The target is the excinuclease ABC C subunit domain protein from Ilyobacter.

Target sequence: MGKKVPYYIYILRCQDNSLYTGIARDWQKRYIEHLEGRGAKYTRSHKPIGIEGVWEAFGRAEACKVEYFVKSFRKNKKELFLIEDEMLVKEVFQRLQVEIKKEKIILSKI

Starting minibinder sequence: QEYIPVRIRIRFKGKEYYAFLLINKKKGKAKLYLTDMDTGDLKKYDYKMKVENEDDVEELAKIIEEIVKKVLQ

Computed backbone of the complex, before any changes:
Amino acid sequence: MGKKVPYYIYILRCQDNSLYTGIARDWQKRYIEHLEGRGAKYTRSHKPIGIEGVWEAFGRAEACKVEYFVKSFRKNKKELFLIEDEMLVKEVFQRLQVEIKKEKIILSKI
Amino acid sequence: QEYIPVRIRIRFKGKEYYAFLLINKKKGKAKLYLTDMDTGDLKKYDYKMKVENEDDVEELAKIIEEIVKKVLQ
């Protein structure tokens, strides 16, 4: 089977201003699980207050590589991945030879 | 996916909120997850709404702003 199912890497902002990185097949459902206290142990004790970024990978294995890569950085670098729209995409391709693309989520500030 | 995700940061009466809205265009429904960014408290709402053009960011933001203002009154 040559066709891979999309898998997503996401970064959440938590109440204490920390960042949580995870993967999911359905990132929308997973984010809701985190919000409702049915997510990871970390986000149950560090309430999520927003989803900062979502990237699509083509396969779970690829998403896992990206998750591990992102988790290897300190917070300051993770913040750059969120601010610079294409930075993670470029670094993941350069370092891991994995293609990902950032999900467009309609974003507004009122 | 059936849902179009929308996220909006809102400042209302000196407090910041994060609105995460899932719009089901086909069913004319939306789910709103409203988080108080200071406390992490979550409020959930269901709405009936029709969105004809989800690519019109300004129109969607305006609709969502009105919904959130009513909820926060």

All structures and binding changes here are computed rather than measured, and reflect how a predictive model rates each variant's interface.

## Step 1

What happens when P5Y/F20Y puts two tyrosines into the binder's strands?

Result: Predicted binding is severely impaired. Binder P5 originally rests against target W27, Q28 and I105, and binder F20 against target W27, Y31, I32 and I51. The variant cannot be placed reliably. A bulkier residue at 5 or a buried hydroxyl at 20 could be responsible.

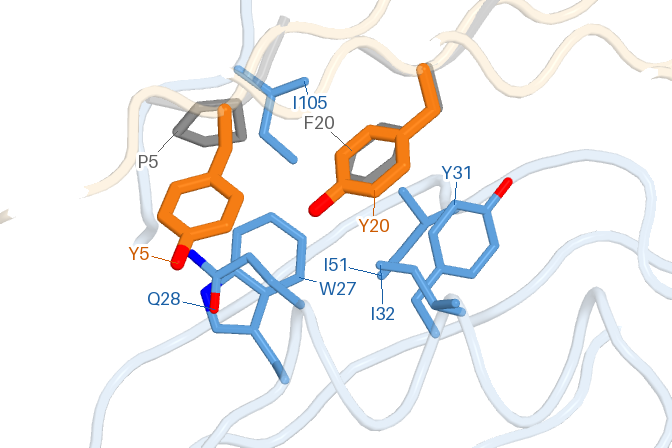
P5Y/F20Y near target W27, Y31 and I105, with old side chains gray, new ones orange and target residues blue. Throughout, dashed lines are the polar contacts of just the one model drawn; some don't hold up in repeat predictions, and the text doesn't count them.

## Step 2

How does the starting design respond to Q1G/Y18F?

Result: Predicted binding hardly changes. Binder position 1 has no lasting target contact either way. Binder F18 loses the tyrosine's hydrogen bond to the target I51 backbone but lies against target I49, G50 and I51, suggesting that the ring suffices. The starting design stays.

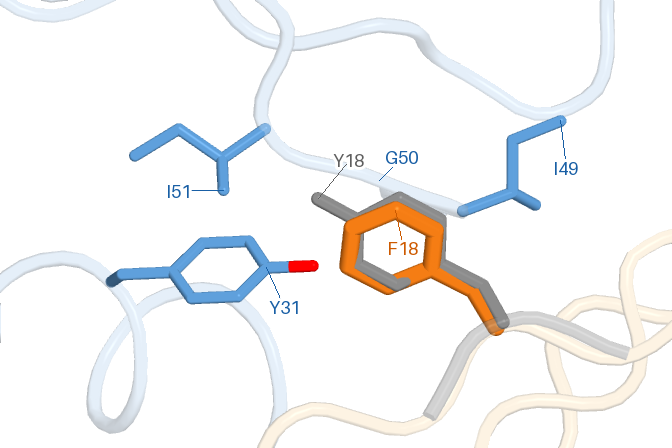
Y18F beside target I49, G50 and I51.

## Step 3

What does Q1H/P5M do near the binder's N-terminus?

Result: It is predicted to impair binding sharply. Flexible methionine replaces the compact proline next to target W27 and I105, and no dependable bound structure emerges. Since binder Q1 makes no consistent contact, P5M is the likelier cause.

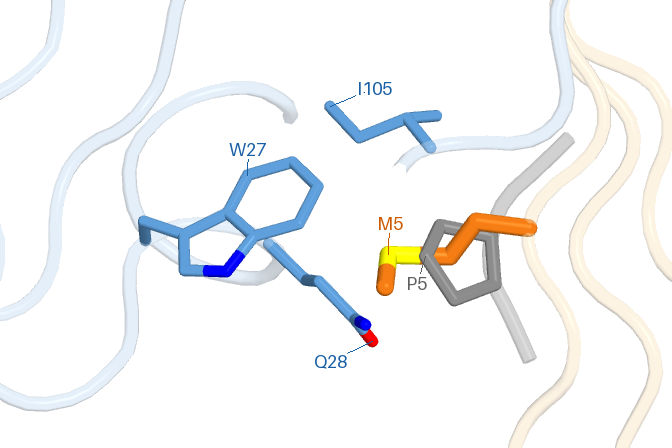
P5M overlaid on the earlier pose, near target W27, Q28 and I105.

## Step 4

Do the loop substitutions Q1I/T39S make a difference?

Result: Modelled binding stays level, and neither is kept. Binder T39 only grazes target Q15 and K47, whereas S39 makes a backbone hydrogen bond to Q15. Binder R11 loses its backbone bond with target I110, and binder position 1 remains unengaged.

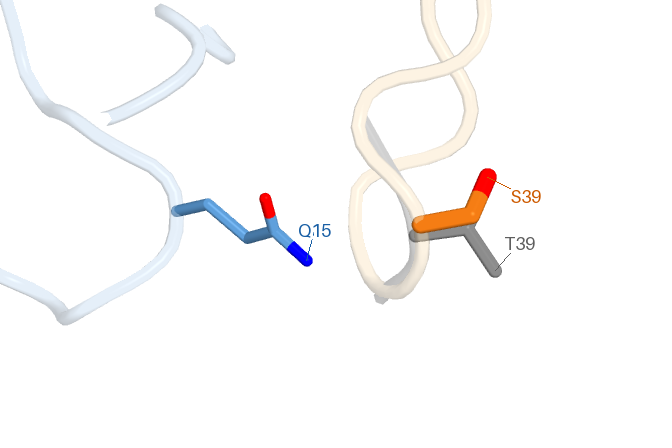
T39S next to target Q15.

## Step 5

What if I8R/R9I swaps two neighbors in the binder's first strand?

Result: The swap is predicted to leave binding about the same, and is not retained. Binder position 8 keeps target S108 but loses I110, while backbone bonds from binder positions 7, 9 and 11 to those residues disappear. Pairing with the very end of the target's tail may therefore contribute little.

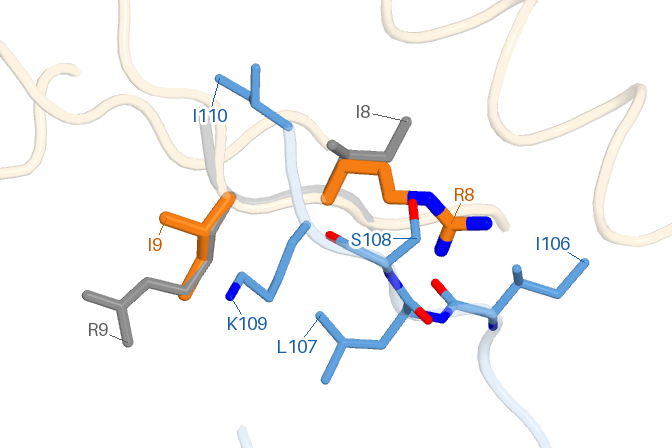
I8R/R9I along target residues I106 to I110.

## Step 6

How does R7S/T35I, in the first and third strands, fare?

Result: It is predicted to improve binding and becomes the best design so far. Binder I35 keeps threonine's contact with target I49 and adds target L35, plausibly suiting this nonpolar patch. Binder S7 retains a backbone bond with target I106 but gives up arginine's other contacts, including hydrogen bonds to target I51 and E52. These losses do not explain a gain, and neither substitution is tested alone.

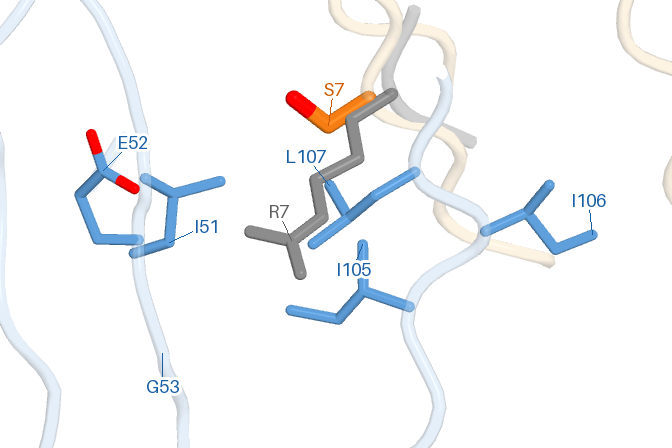
R7S near target I51, E52 and I106.

## Step 7

What follows from adding Y18F/L42A to this design?

Result: Binding is predicted to be greatly impaired, with no convincing placement on the target. Binder L42, in the fourth strand, leans on target helix residues L35 and E36, which alanine may be too short to reach. Because Y18F is tolerated in step 2, suspicion falls mainly on L42A.

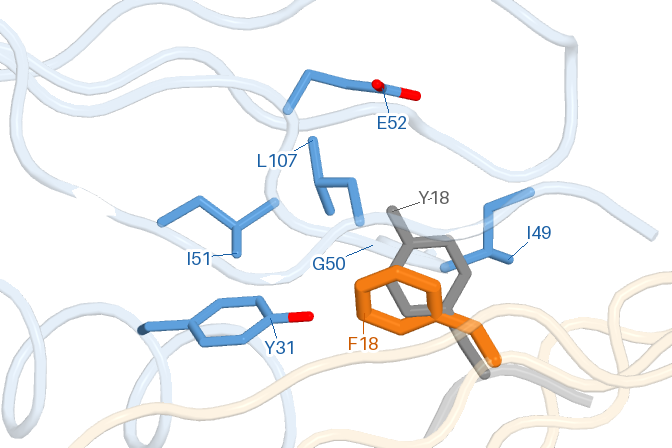
Y18F among target Y31, I49, G50 and I51.

## Step 8

Does R11K/I35T, which restores threonine at 35, shift the prediction?

Result: Expected binding is essentially unchanged, so the best design so far stands. Binder K11 loses a faint contact with target I110. Binder T35 keeps target I49 but loses target L35, which binder Y33 now touches. That may compensate, or the gain in step 6 may owe little to isoleucine.

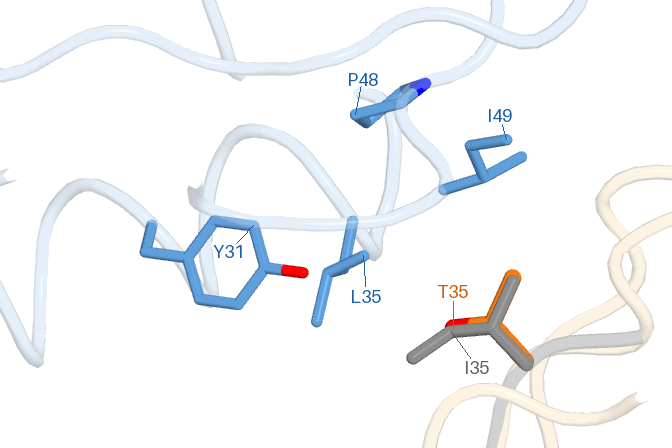
I35T facing target L35 and I49.

## Step 9

What comes of shrinking two strand residues with S7G/F20L?

Result: The pair heavily impairs predicted binding and leaves the binder's position uncertain. Binder S7 bonds to target I106 through its backbone, which glycine could also do. Binder F20 meets target W27, Y31 and I51, and leucine may fill this largely aromatic site less well than a flat ring.

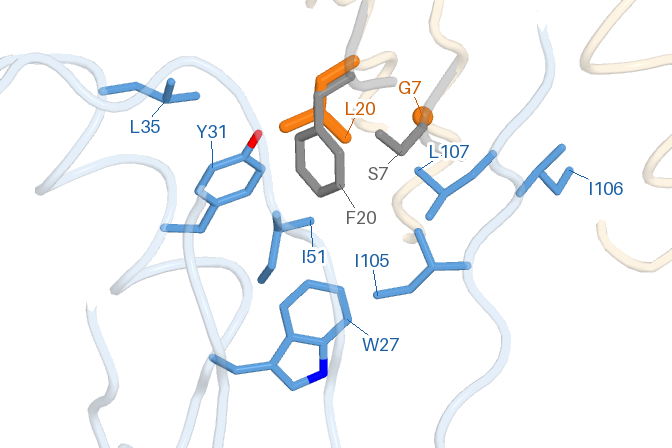
S7G/F20L with target W27, Y31, I51 and I106.

## Step 10

Where does G40D/D55W take the design?

Result: Predicted binding is far weaker, and no trustworthy complex forms. W55 cannot make the salt bridge between binder loop residue D55 and target K104. Binder D40 adds bulk and charge where glycine just brushes target Q15, K47 and I49. Either could be at fault.

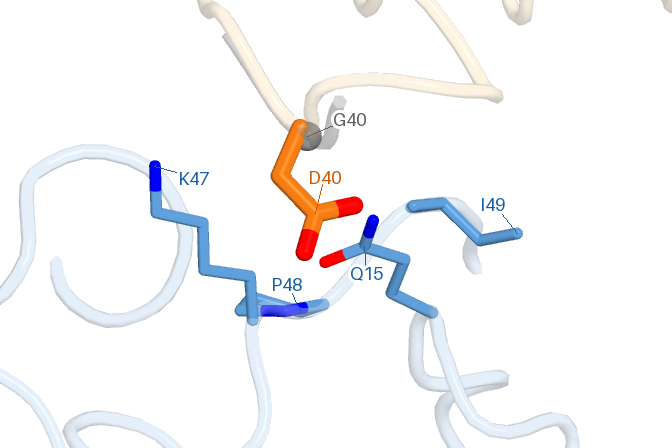
G40D overlaid on the earlier pose, beside target Q15, K47 and I49.

## Step 11

What about S7R/D55Q, which brings back the original arginine?

Result: This is predicted to impair binding strongly, leaving the bound arrangement unresolved. Binder R7 is accommodated beside target I105 and L107 in the starting design. Losing binder D55's charge opposite target K104 is thus a plausible cause, shared with step 10 but never isolated.

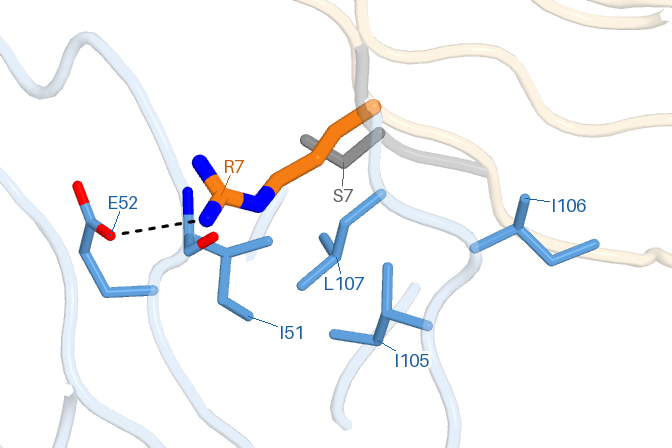
S7R near target E52, I105 and L107.

## Step 12

How does moving a negative charge along the fourth strand, with D41L/L42E, play out?

Result: Modelled binding falls steeply, and the binder has no clear docking position. Leucine cannot reproduce binder D41's salt bridge with target K47. Binder E42 puts an acid where leucine touched target L35 and E36, which may both spoil packing and repel E36.

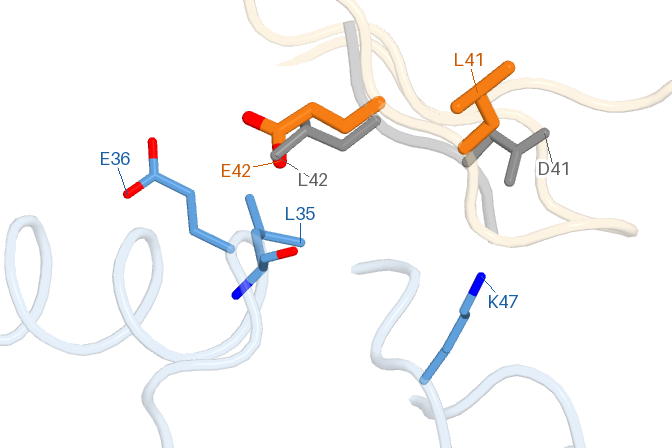
D41L/L42E overlaid on the earlier pose, with target L35, E36 and K47.

## Step 13

What is the effect of S7G/V57E, in the first strand and the helix?

Result: Predicted binding improves, making this the best design so far. Binder G7 bonds to the backbone of target L107 instead of I106. Binder E57 trades valine's contact with target I106 for one with L107 and a salt bridge to K104, while binder R9 gains a salt bridge to target E52. The pair may seat the target's tail better. Glycine's acceptance here also points to F20L as the problem in step 9.

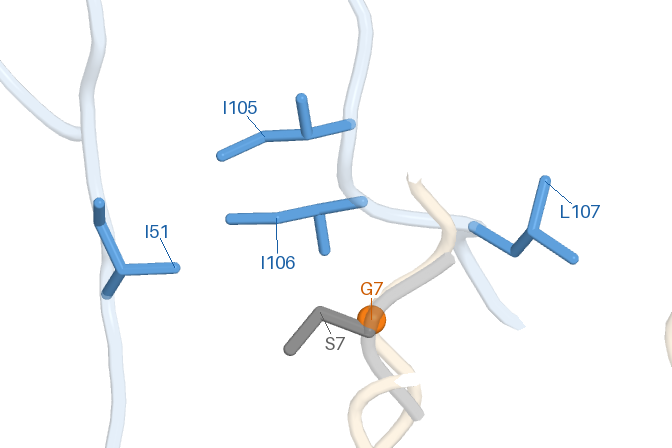
S7G alongside target I105, I106 and L107.

## Step 14

With those carried forward, what does R9N/Y33M do?

Result: A large impairment of binding is predicted. Binder R9 had paired with target E52, though near the like-charged R13, and binder Y33 had covered target I32 and L35. The binder now sits differently, its M33 against target Y68 and its N9 skimming target K65 and Q97. Either lost interaction may have helped hold the earlier orientation.

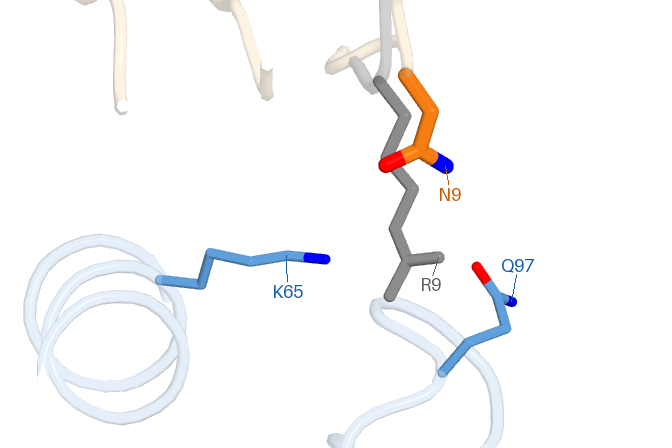
R9N near target K65 and Q97, with the old binder overlaid on the new pose.

## Step 15

How does Y3N/P5V compare with the best design so far?

Result: It is predicted to impair binding substantially. Yet binder V5 keeps proline's partners and adds a backbone bond with target I106, and binder N3 hydrogen-bonds to target Q28, which Y3 scarcely reached. The contacts do not explain the outcome. Proline's rigidity may matter, as steps 1 and 3 also suggest.

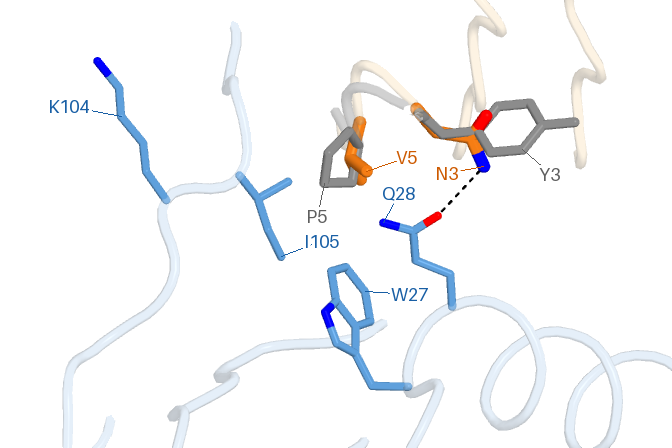
Y3N/P5V beside target W27, Q28 and I105.

## Step 16

What happens when Y18F/E66K removes a hydroxyl and reverses a helix charge?

Result: The pair is predicted to improve binding and is kept. Binder F18 stays on target I49 and G50, loses the hydrogen bond to I51 and reaches I110. Binder position 66 has no persistent target contact before or after, and binder R9 and E57 lose their salt bridges. Added nonpolar packing may help, but Y18F brings no gain in its other pairings, so it cannot take sole credit.

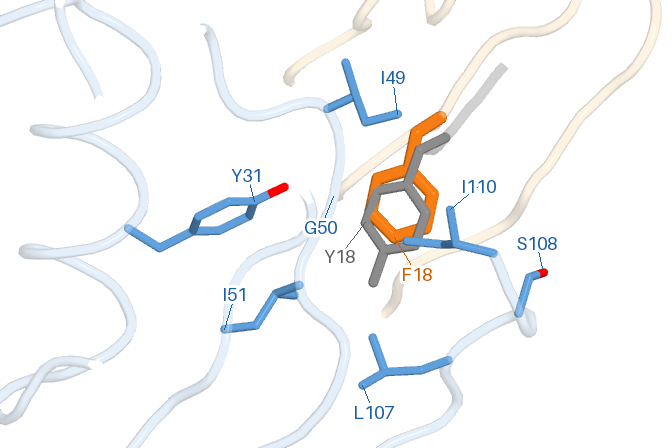
Y18F with target I49, G50, I51 and I110.

## What the predictions favor

The best design overall comes from step 16. It carries R7G/Y18F/T35I/V57E/E66K and is predicted to bind far better than the start, with a confidently modelled interface.

Final sequence: QEYIPVGIRIRFKGKEYFAFLLINKKKGKAKLYLIDMDTGDLKKYDYKMKVENEDDEEELAKIIEKIVKKVLQ

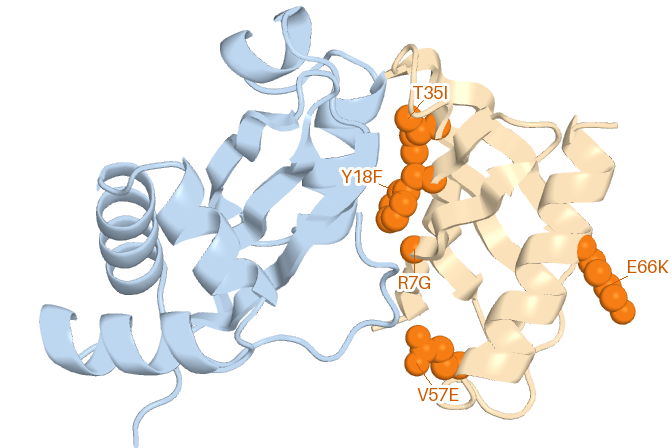
The final complex, with the target pale blue, the binder pale orange and side chains that differ from the start as orange spheres.

The predictions favor a nonpolar sheet face against the target's helix and neighboring strand. Binder P5 and F20 meet target W27, binder Y33 covers target I32, and binder L42 covers target L35. Near target I49, binder position 18 accepts phenylalanine or tyrosine, and 35 accepts isoleucine or threonine. Along the target's tail, a small residue at binder position 7 is enough for backbone pairing.

Around this core, binder D41 and K44 complement target K47 and E36, and an acid at binder position 55 appears worth keeping.

The predictions argue against replacing binder P5, F20 or Y33, shortening or charging L42, and neutralizing D55. Because the substitutions come in pairs, each warning is an inference, best supported at positions 5, 20, 42 and 55, where different replacements all accompany large losses in predicted binding.